A helical minibinder for CutA

A surface that mixes nonpolar and charged groups asks two things of a partner: to cover the nonpolar atoms closely, and to accommodate the charges it approaches. The site considered here, on the divalent-cation tolerance protein CutA from Campylobacterales, was such a surface, with two helices and their adjoining loops setting lysines beside hydrophobic side chains. All structures and binding effects described here came from calculation rather than experiment.

The target sequence: MNYCIIQTTYDKKKIASKVATMLLAKKLAACIQLNKIKSFYTYENKLHKDSEYILSIKTKKSKYDEIQSFIKATHPYNLPEIICIDITNASEEYLQWIEENVE

The starting binder, of 88 residues: GEEEEEEEEEIKREAREILYFIRALIEDDAEESRREIRVLIKKLAKLAVRAARVNPELAREIKRIWKRLLRALNNGDFGGIDFEEYLQ

In silico complex, binder last:
Amino acid sequence: MNYCIIQTTYDKKKIASKVATMLLAKKLAACIQLNKIKSFYTYENKLHKDSEYILSIKTKKSKYDEIQSFIKATHPYNLPEIICIDITNASEEYLQWIEENVE
Amino acid sequence: GEEEEEEEEEIKREAREILYFIRALIEDDAEESRREIRVLIKKLAKLAVRAARVNPELAREIKRIWKRLLRALNNGDFGGIDFEEYLQ
Repeated sequence: MNYCIIQTTYDKKKIASKVATMLLAKKLAACIQLNKIKSFYTYENKLHKDSEYILSIKTKKSKYDEIQSFIKATHPYNLPEIICIDITNASEEYLQWIEENVE
Repeated sequence: GEEEEEEEEEIKREAREILYFIRALIEDDAEESRREIRVLIKKLAKLAVRAARVNPELAREIKRIWKRLLRALNNGDFGGIDFEEYLQ
């Protein structure tokens, strides 16, 4: 399929919100969901538990490189999470809506 | 050659993205976003170093604006920075 969800995370809601609005203004995504999450990971032999904000960016796979470039350039983390998840199935009406709202 | 021209255009694009994002943070609330703005200024500094290998004039331009931004951040006064004319 030609559609995906791109995910990235931020430590501040305000920054995540700004990124979401800028991506939508650039017509790089059709819909972006923002959620507060808890992140558990090990770093330097210590368990970390952080509150973060995840963006789920609904878009076309053809936009991945441009979205990744924007996020990497503007991200406050040294190694930001930026992953692409293929949409294997969705209603045709929803996919058409994504197509119409991404340029 | 073409590889250097592609790298130069990528650097210009990255610089514009960073600068517009800095502008957006300043317009909203520069004091609340000081940490993020400082990180972004450091990214511009690294980008200037990268630019020096392919276009020294571009490198000087990026350096000029990131130094201007750093002074503004330190002084708390972003007035007089014309982001749009710099990157036109």

The binder's first helix laid F21 against target K18, V19, M22 and T74. Its second helix ran past the target loops bearing D11, K12, H75 and P76. Each step was made on the baseline, the best design up to that point, and compared with it.

The first step combined E10→R, F21→Y and E32→D. Binder E10 had only grazed target S69, F21 occupied its largely nonpolar patch, and E32 formed a salt bridge with target K14 and a backbone hydrogen bond with K12. The combination was predicted to weaken binding greatly and was dropped. No reliable bound arrangement emerged. Burying a hydroxyl at position 21 or shortening the acid at 32 could have been costly, but the three effects could not be separated.

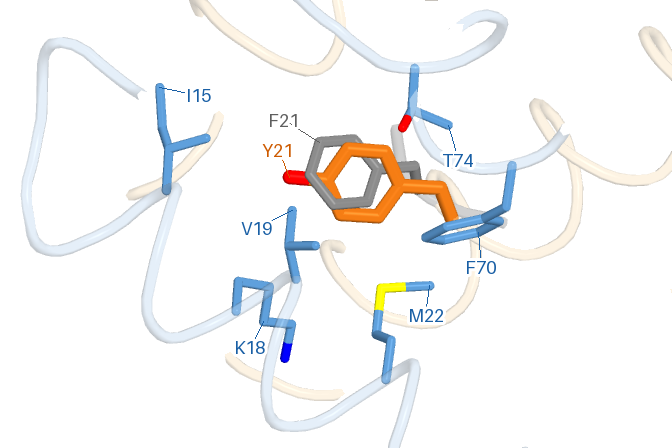
Binder F21→Y among target I15, K18, V19, M22, F70 and T74, with the old side chain gray, the new one orange and target residues blue. The close-ups each come from a single predicted structure, whose polar contacts are dashed; the discussion ignores those that don't recur across predictions.

Next came Y20→E and R23→K in the first helix, where Y20 brushed target M22 and R23 had no lasting contact. The variant was superior by the score and became the baseline. E20 lay against M22 and formed a salt bridge with target K26, while binder F21 added a contact with I15. Since K23 remained uninvolved, the new charge pair was the likelier cause, though it was not tested alone.

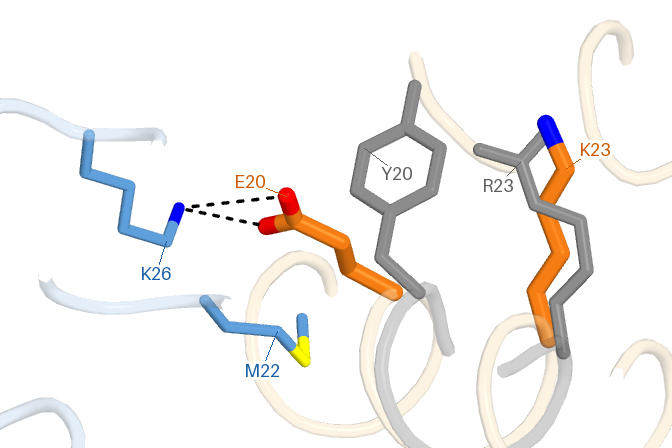
Binder Y20→E and R23→K, with target M22 and K26.

A52→K altered a position in the second helix that did not engage the target. It was expected neither to help nor to hurt, and was not retained. The lysine found no partner either, and the loss of the contact between binder E20 and target M22 carried no evident cost.

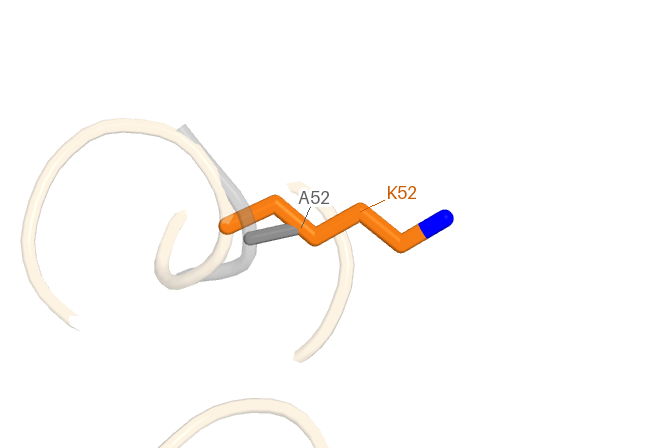
Binder A52→K, with no target residue near enough to be drawn.

V39→F enlarged a second-helix residue that lightly touched target P76. This was predicted to weaken binding, so valine stayed. The phenylalanine reached both P76 and Y77, but more contact did not mean a better fit. A rigid ring was perhaps too bulky to sit comfortably against this loop.

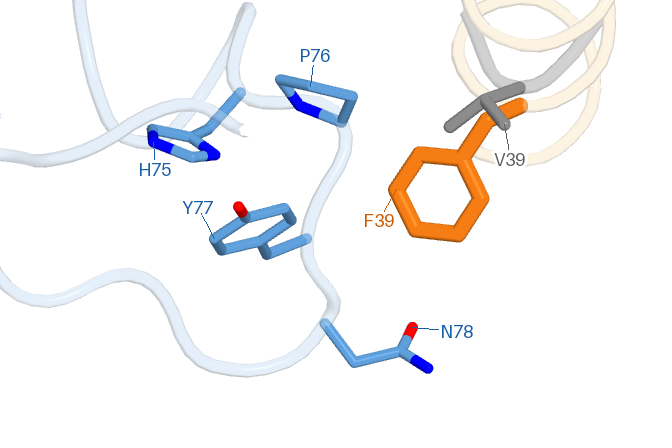
Binder V39→F beside target H75, P76, Y77 and N78.

In the first helix, E17→Y replaced a glutamate that hydrogen-bonded to target S69 and rested on F70. The substitution was expected to help and was carried forward. Tyrosine gave up the hydrogen bond but spread across S69, F70 and A73, while binder E20 slipped off target M22. An aromatic ring probably covered this uncharged stretch of helix better than a carboxylate, which is costly to strip of water.

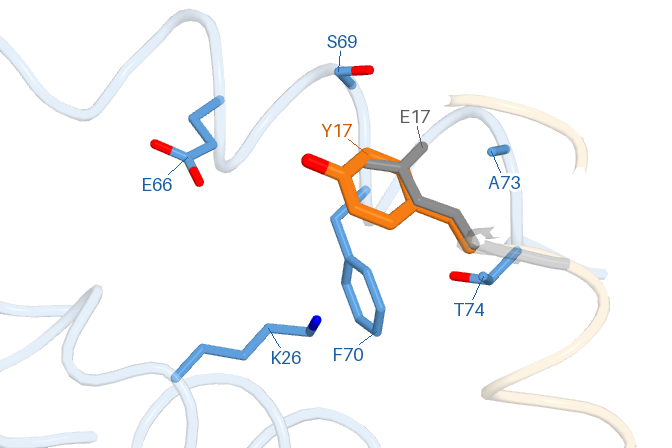
Binder E17→Y with target K26, E66, S69, F70, A73 and T74.

E36→L addressed a second-helix residue in mixed surroundings. The glutamate lay against target K12 and I15 and formed a salt bridge with K12, but it also sat near the like charge of D11. Leucine proved inferior by the score and was discarded. It touched I15 and P76 and lost the pairing with K12, and binder E32 lost its salt bridge to K14 as well. Those attractions apparently outweighed any relief from repulsion by D11.

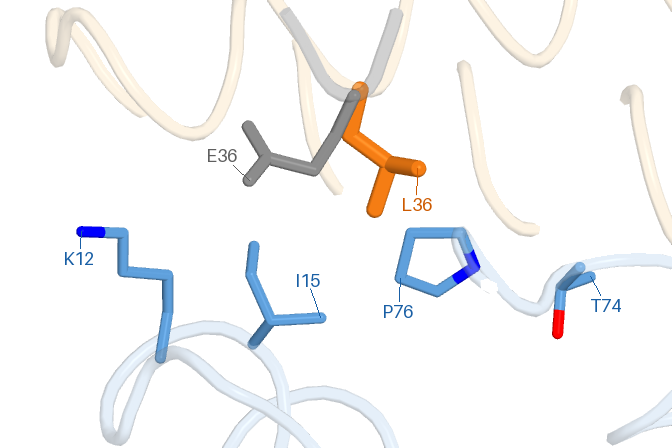
Binder E36→L with target K12, I15, T74 and P76.

E36→R reversed the charge of the same glutamate, between target D11 and K12. A large weakening of binding was predicted, and the baseline stood. Arginine contacted I15 and P76 without pairing with D11, and the salt bridges to K12 and K14 again disappeared. Placing a cation near these lysines plausibly explained why it fared worse than neutral leucine.

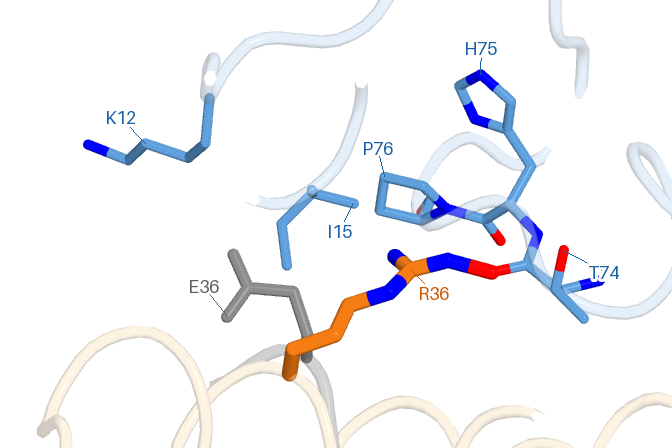
Binder E36→R with target K12, I15, T74, H75 and P76.

The following step paired L25→F with R35→Q. Binder L25 skimmed target I15 and K18, while R35 formed a salt bridge with D11 close to the positive K12. Together the substitutions were expected to hurt, and neither was kept. F25 settled against K14 and K18, but binder A24 lost its contact with K18 and E32 its salt bridge with K14. Q35 merely brushed K12, leaving the bridge to D11 broken. Either crowding by the ring or the missing charge could have been responsible.

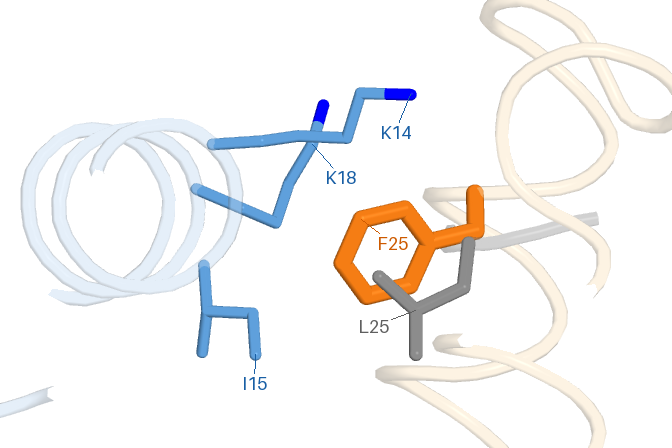
Binder L25→F with target K14, I15 and K18.

V39→I added a single carbon to the valine resting on target P76. The modelled binding strengthened, and isoleucine entered the baseline. It met the same proline, with no new partner to explain the gain. Given the result with phenylalanine, a small aliphatic extension probably filled the space more snugly without crowding the loop.

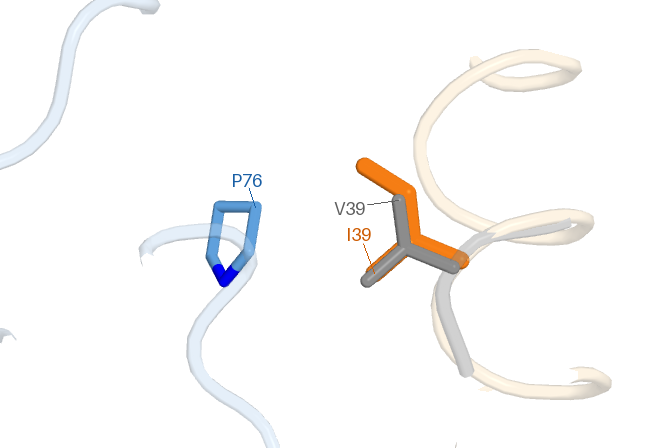
Binder V39→I beside target P76.

V49→K placed a charge farther along the second helix, where valine had no persistent contact with CutA. By the score the two designs were about level, and valine remained. Like the lysine tried at 52, this one stayed clear of the target.

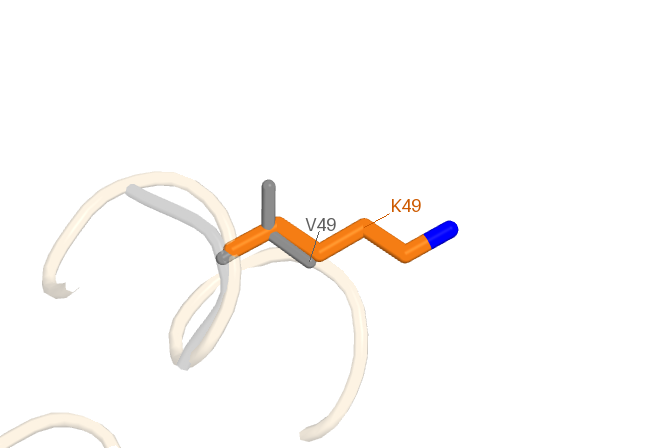
Binder V49→K, with no target residue within drawing range.

D28→W, I39→T and K43→S were then made together. Binder D28 lay at the fringe of target K14 and K18, I39 covered P76, and K43 hydrogen-bonded to the backbone of K72 and H75. The set was expected to hurt badly and was abandoned. Tryptophan leaned on both lysines, but T39 and S43 no longer held the target at all. The shorter side chains seemed to have released this part of the second helix, although removing an acid near two lysines may also have contributed.

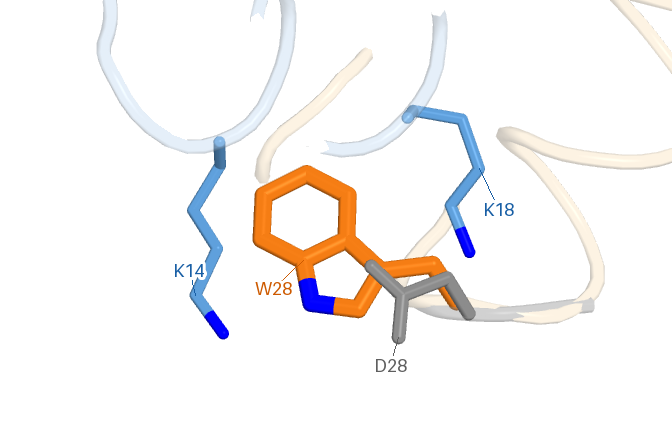
Binder D28→W with target K14 and K18.

I39→W put the largest aromatic side chain in place of the isoleucine on target P76. The result was far inferior by the score, and isoleucine stayed. Tryptophan contacted T74, H75 and P76, and binder D28 gained a salt bridge to K18. However, binder R35 lost its bridge to D11, and E36 lay less closely against K12. The bulky ring probably shifted the helix, consistent with the smaller penalty for phenylalanine.

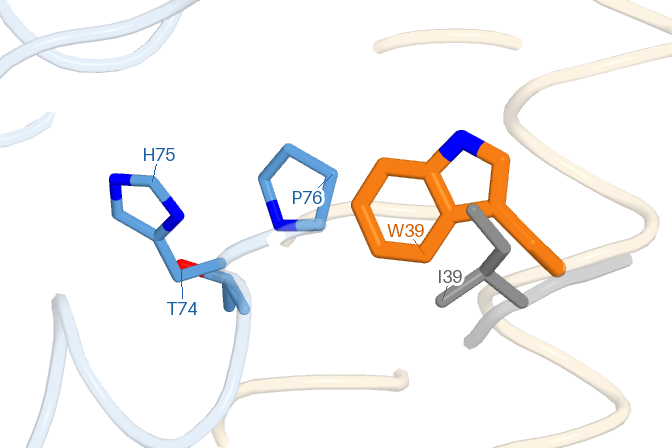
Binder I39→W against target T74, H75 and P76.

Another step brought together E14→A, R16→K and E85→N. Binder E14 just reached target A73, whereas R16 in the first helix and E85 in a loop made no regular contact. This set was predicted to strengthen binding, and all three were adopted. A14 still only grazed A73, and the other two stayed off the target. Elsewhere, binder E20 regained M22 and D28 formed a salt bridge with K18. The first helix may have seated better, but the contacts did not show which substitution mattered.

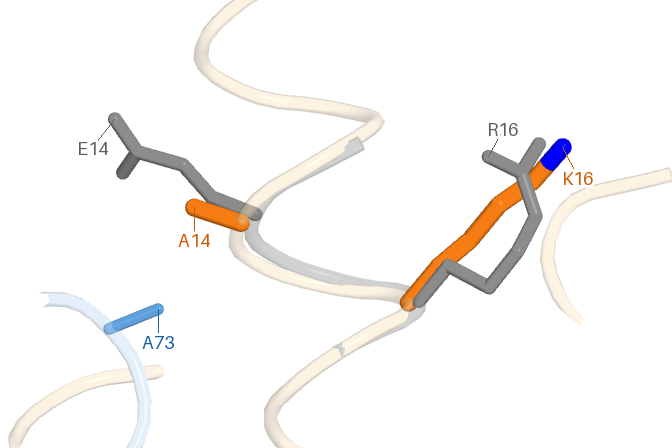
Binder E14→A and R16→K, with target A73.

D29→V, E36→L and L40→F made the binder more hydrophobic. Its loop residue D29 had slight contact with target K14, E36 paired with K12 and touched I15, and L40 rested on T74. The variant was much inferior by the score and was set aside. It could not be placed on the target with confidence. Leucine at 36 had already been unfavorable alone, and the loss of another acid or the bulk of F40 might have compounded the problem.

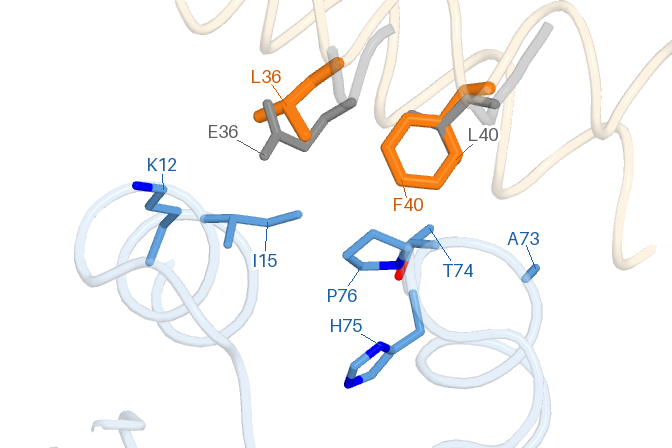
Binder L40→F and E36→L with target K12, I15, A73, T74, H75 and P76.

Y17→F and F21→N changed both interface aromatics of the first helix. Y17 covered target S69, F70 and A73, and F21 lay among I15, K18, V19, M22 and T74. Binding was predicted to weaken sharply, so both originals were retained. The variant had no dependable bound position. A small polar amide in place of the central phenyl ring seemed a likelier cause than the loss of a hydroxyl at 17, though neither was isolated.

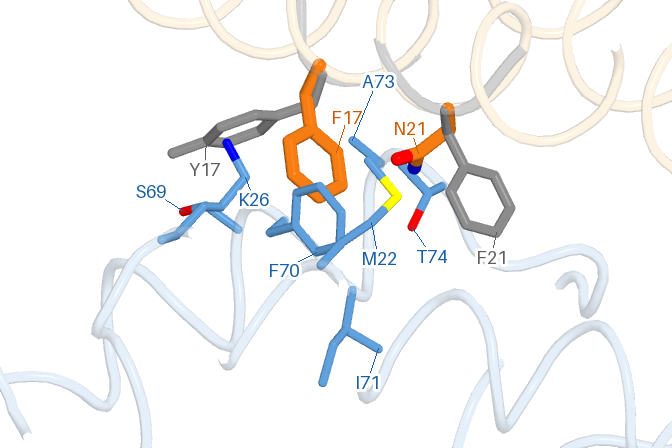
Binder Y17→F and F21→N, laid onto the earlier design's pose, with target M22, K26, S69, F70, I71, A73 and T74.

E36→Y exchanged the glutamate that bridged to target K12 and touched I15 for a polar aromatic. It was expected to hurt and was not adopted. Tyrosine contacted I15 and P76 and hydrogen-bonded to the backbone of T74. Yet the bridge to K12 vanished, along with those from binder E32 to K14 and from R35 to D11. As with leucine and arginine, new contacts apparently could not replace the network of charge pairs.

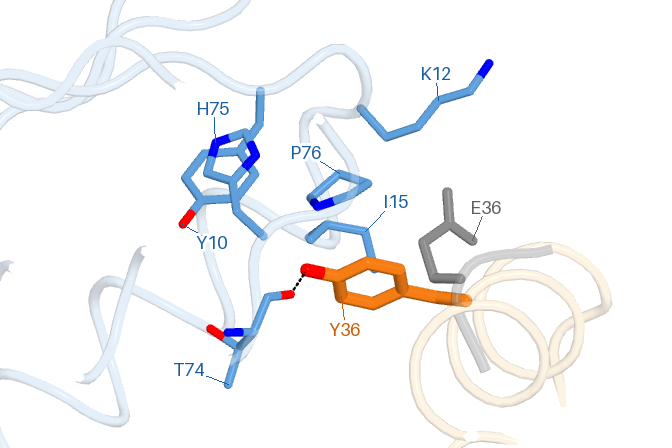
Binder E36→Y with target Y10, K12, I15, T74, H75 and P76.

A14→S added a hydroxyl to the binder alanine at the edge of target A73. Predicted binding was essentially unchanged, and alanine was kept. Serine made the same glancing contact, suggesting that either small side chain suited this peripheral position.

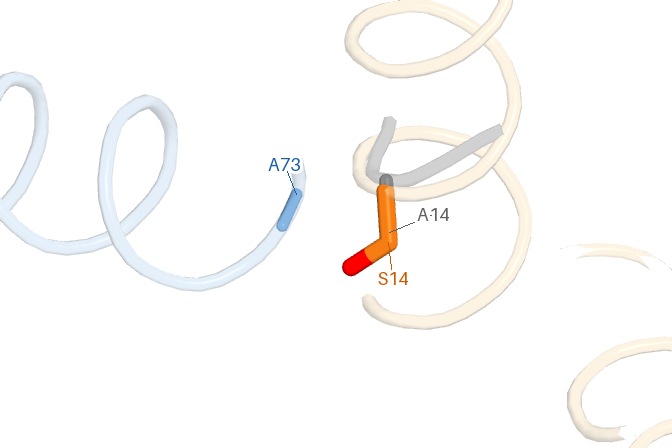
Binder A14→S beside target A73.

The best design carried E14→A, R16→K, E17→Y, Y20→E, R23→K, V39→I and E85→N. It was far superior to the starting binder by the score, and its interface was predicted with confidence.

Its sequence: GEEEEEEEEEIKRAAKYILEFIKALIEDDAEESRREIRILIKKLAKLAVRAARVNPELAREIKRIWKRLLRALNNGDFGGIDFENYLQ

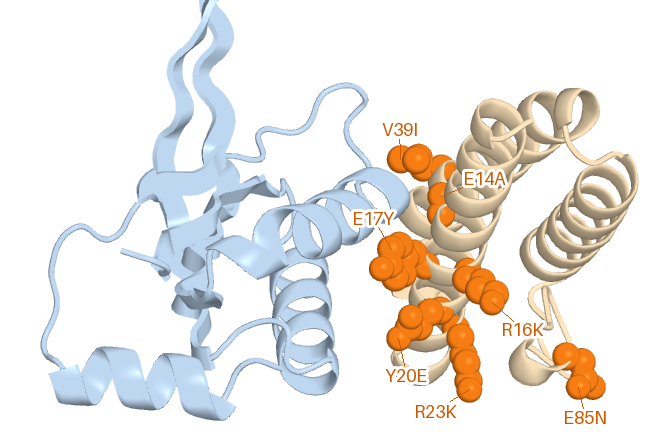
The whole final complex, with the target pale blue, the binder pale orange and the side chains that differ from the start as orange spheres.

For this site on CutA, the predictions favored a nonpolar center bordered by matched charges. On the binder's first helix, that meant tyrosine at 17 over target S69, F70 and A73, with phenylalanine retained at 21 among I15, V19 and M22. On the second, it meant a medium aliphatic side chain at 39, best isoleucine, against P76, with L40 on T74 and a long hydrogen-bond donor, K43, reaching the backbone from K72 to H75. Around these, binder acids at 20, 28, 32 and 36 met target K26, K18, K14 and K12 respectively, and R35 met D11. The evidence was most direct at 17, 36 and 39, which were varied singly, while lysines away from the interface made little difference. The predictions disfavored aromatic bulk at 39, a neutral or positive replacement for E36 and, less certainly, polar groups at 21 or a short residue at 43. Added contact was generally a poor trade when it cost the salt bridges around target K12 and K14.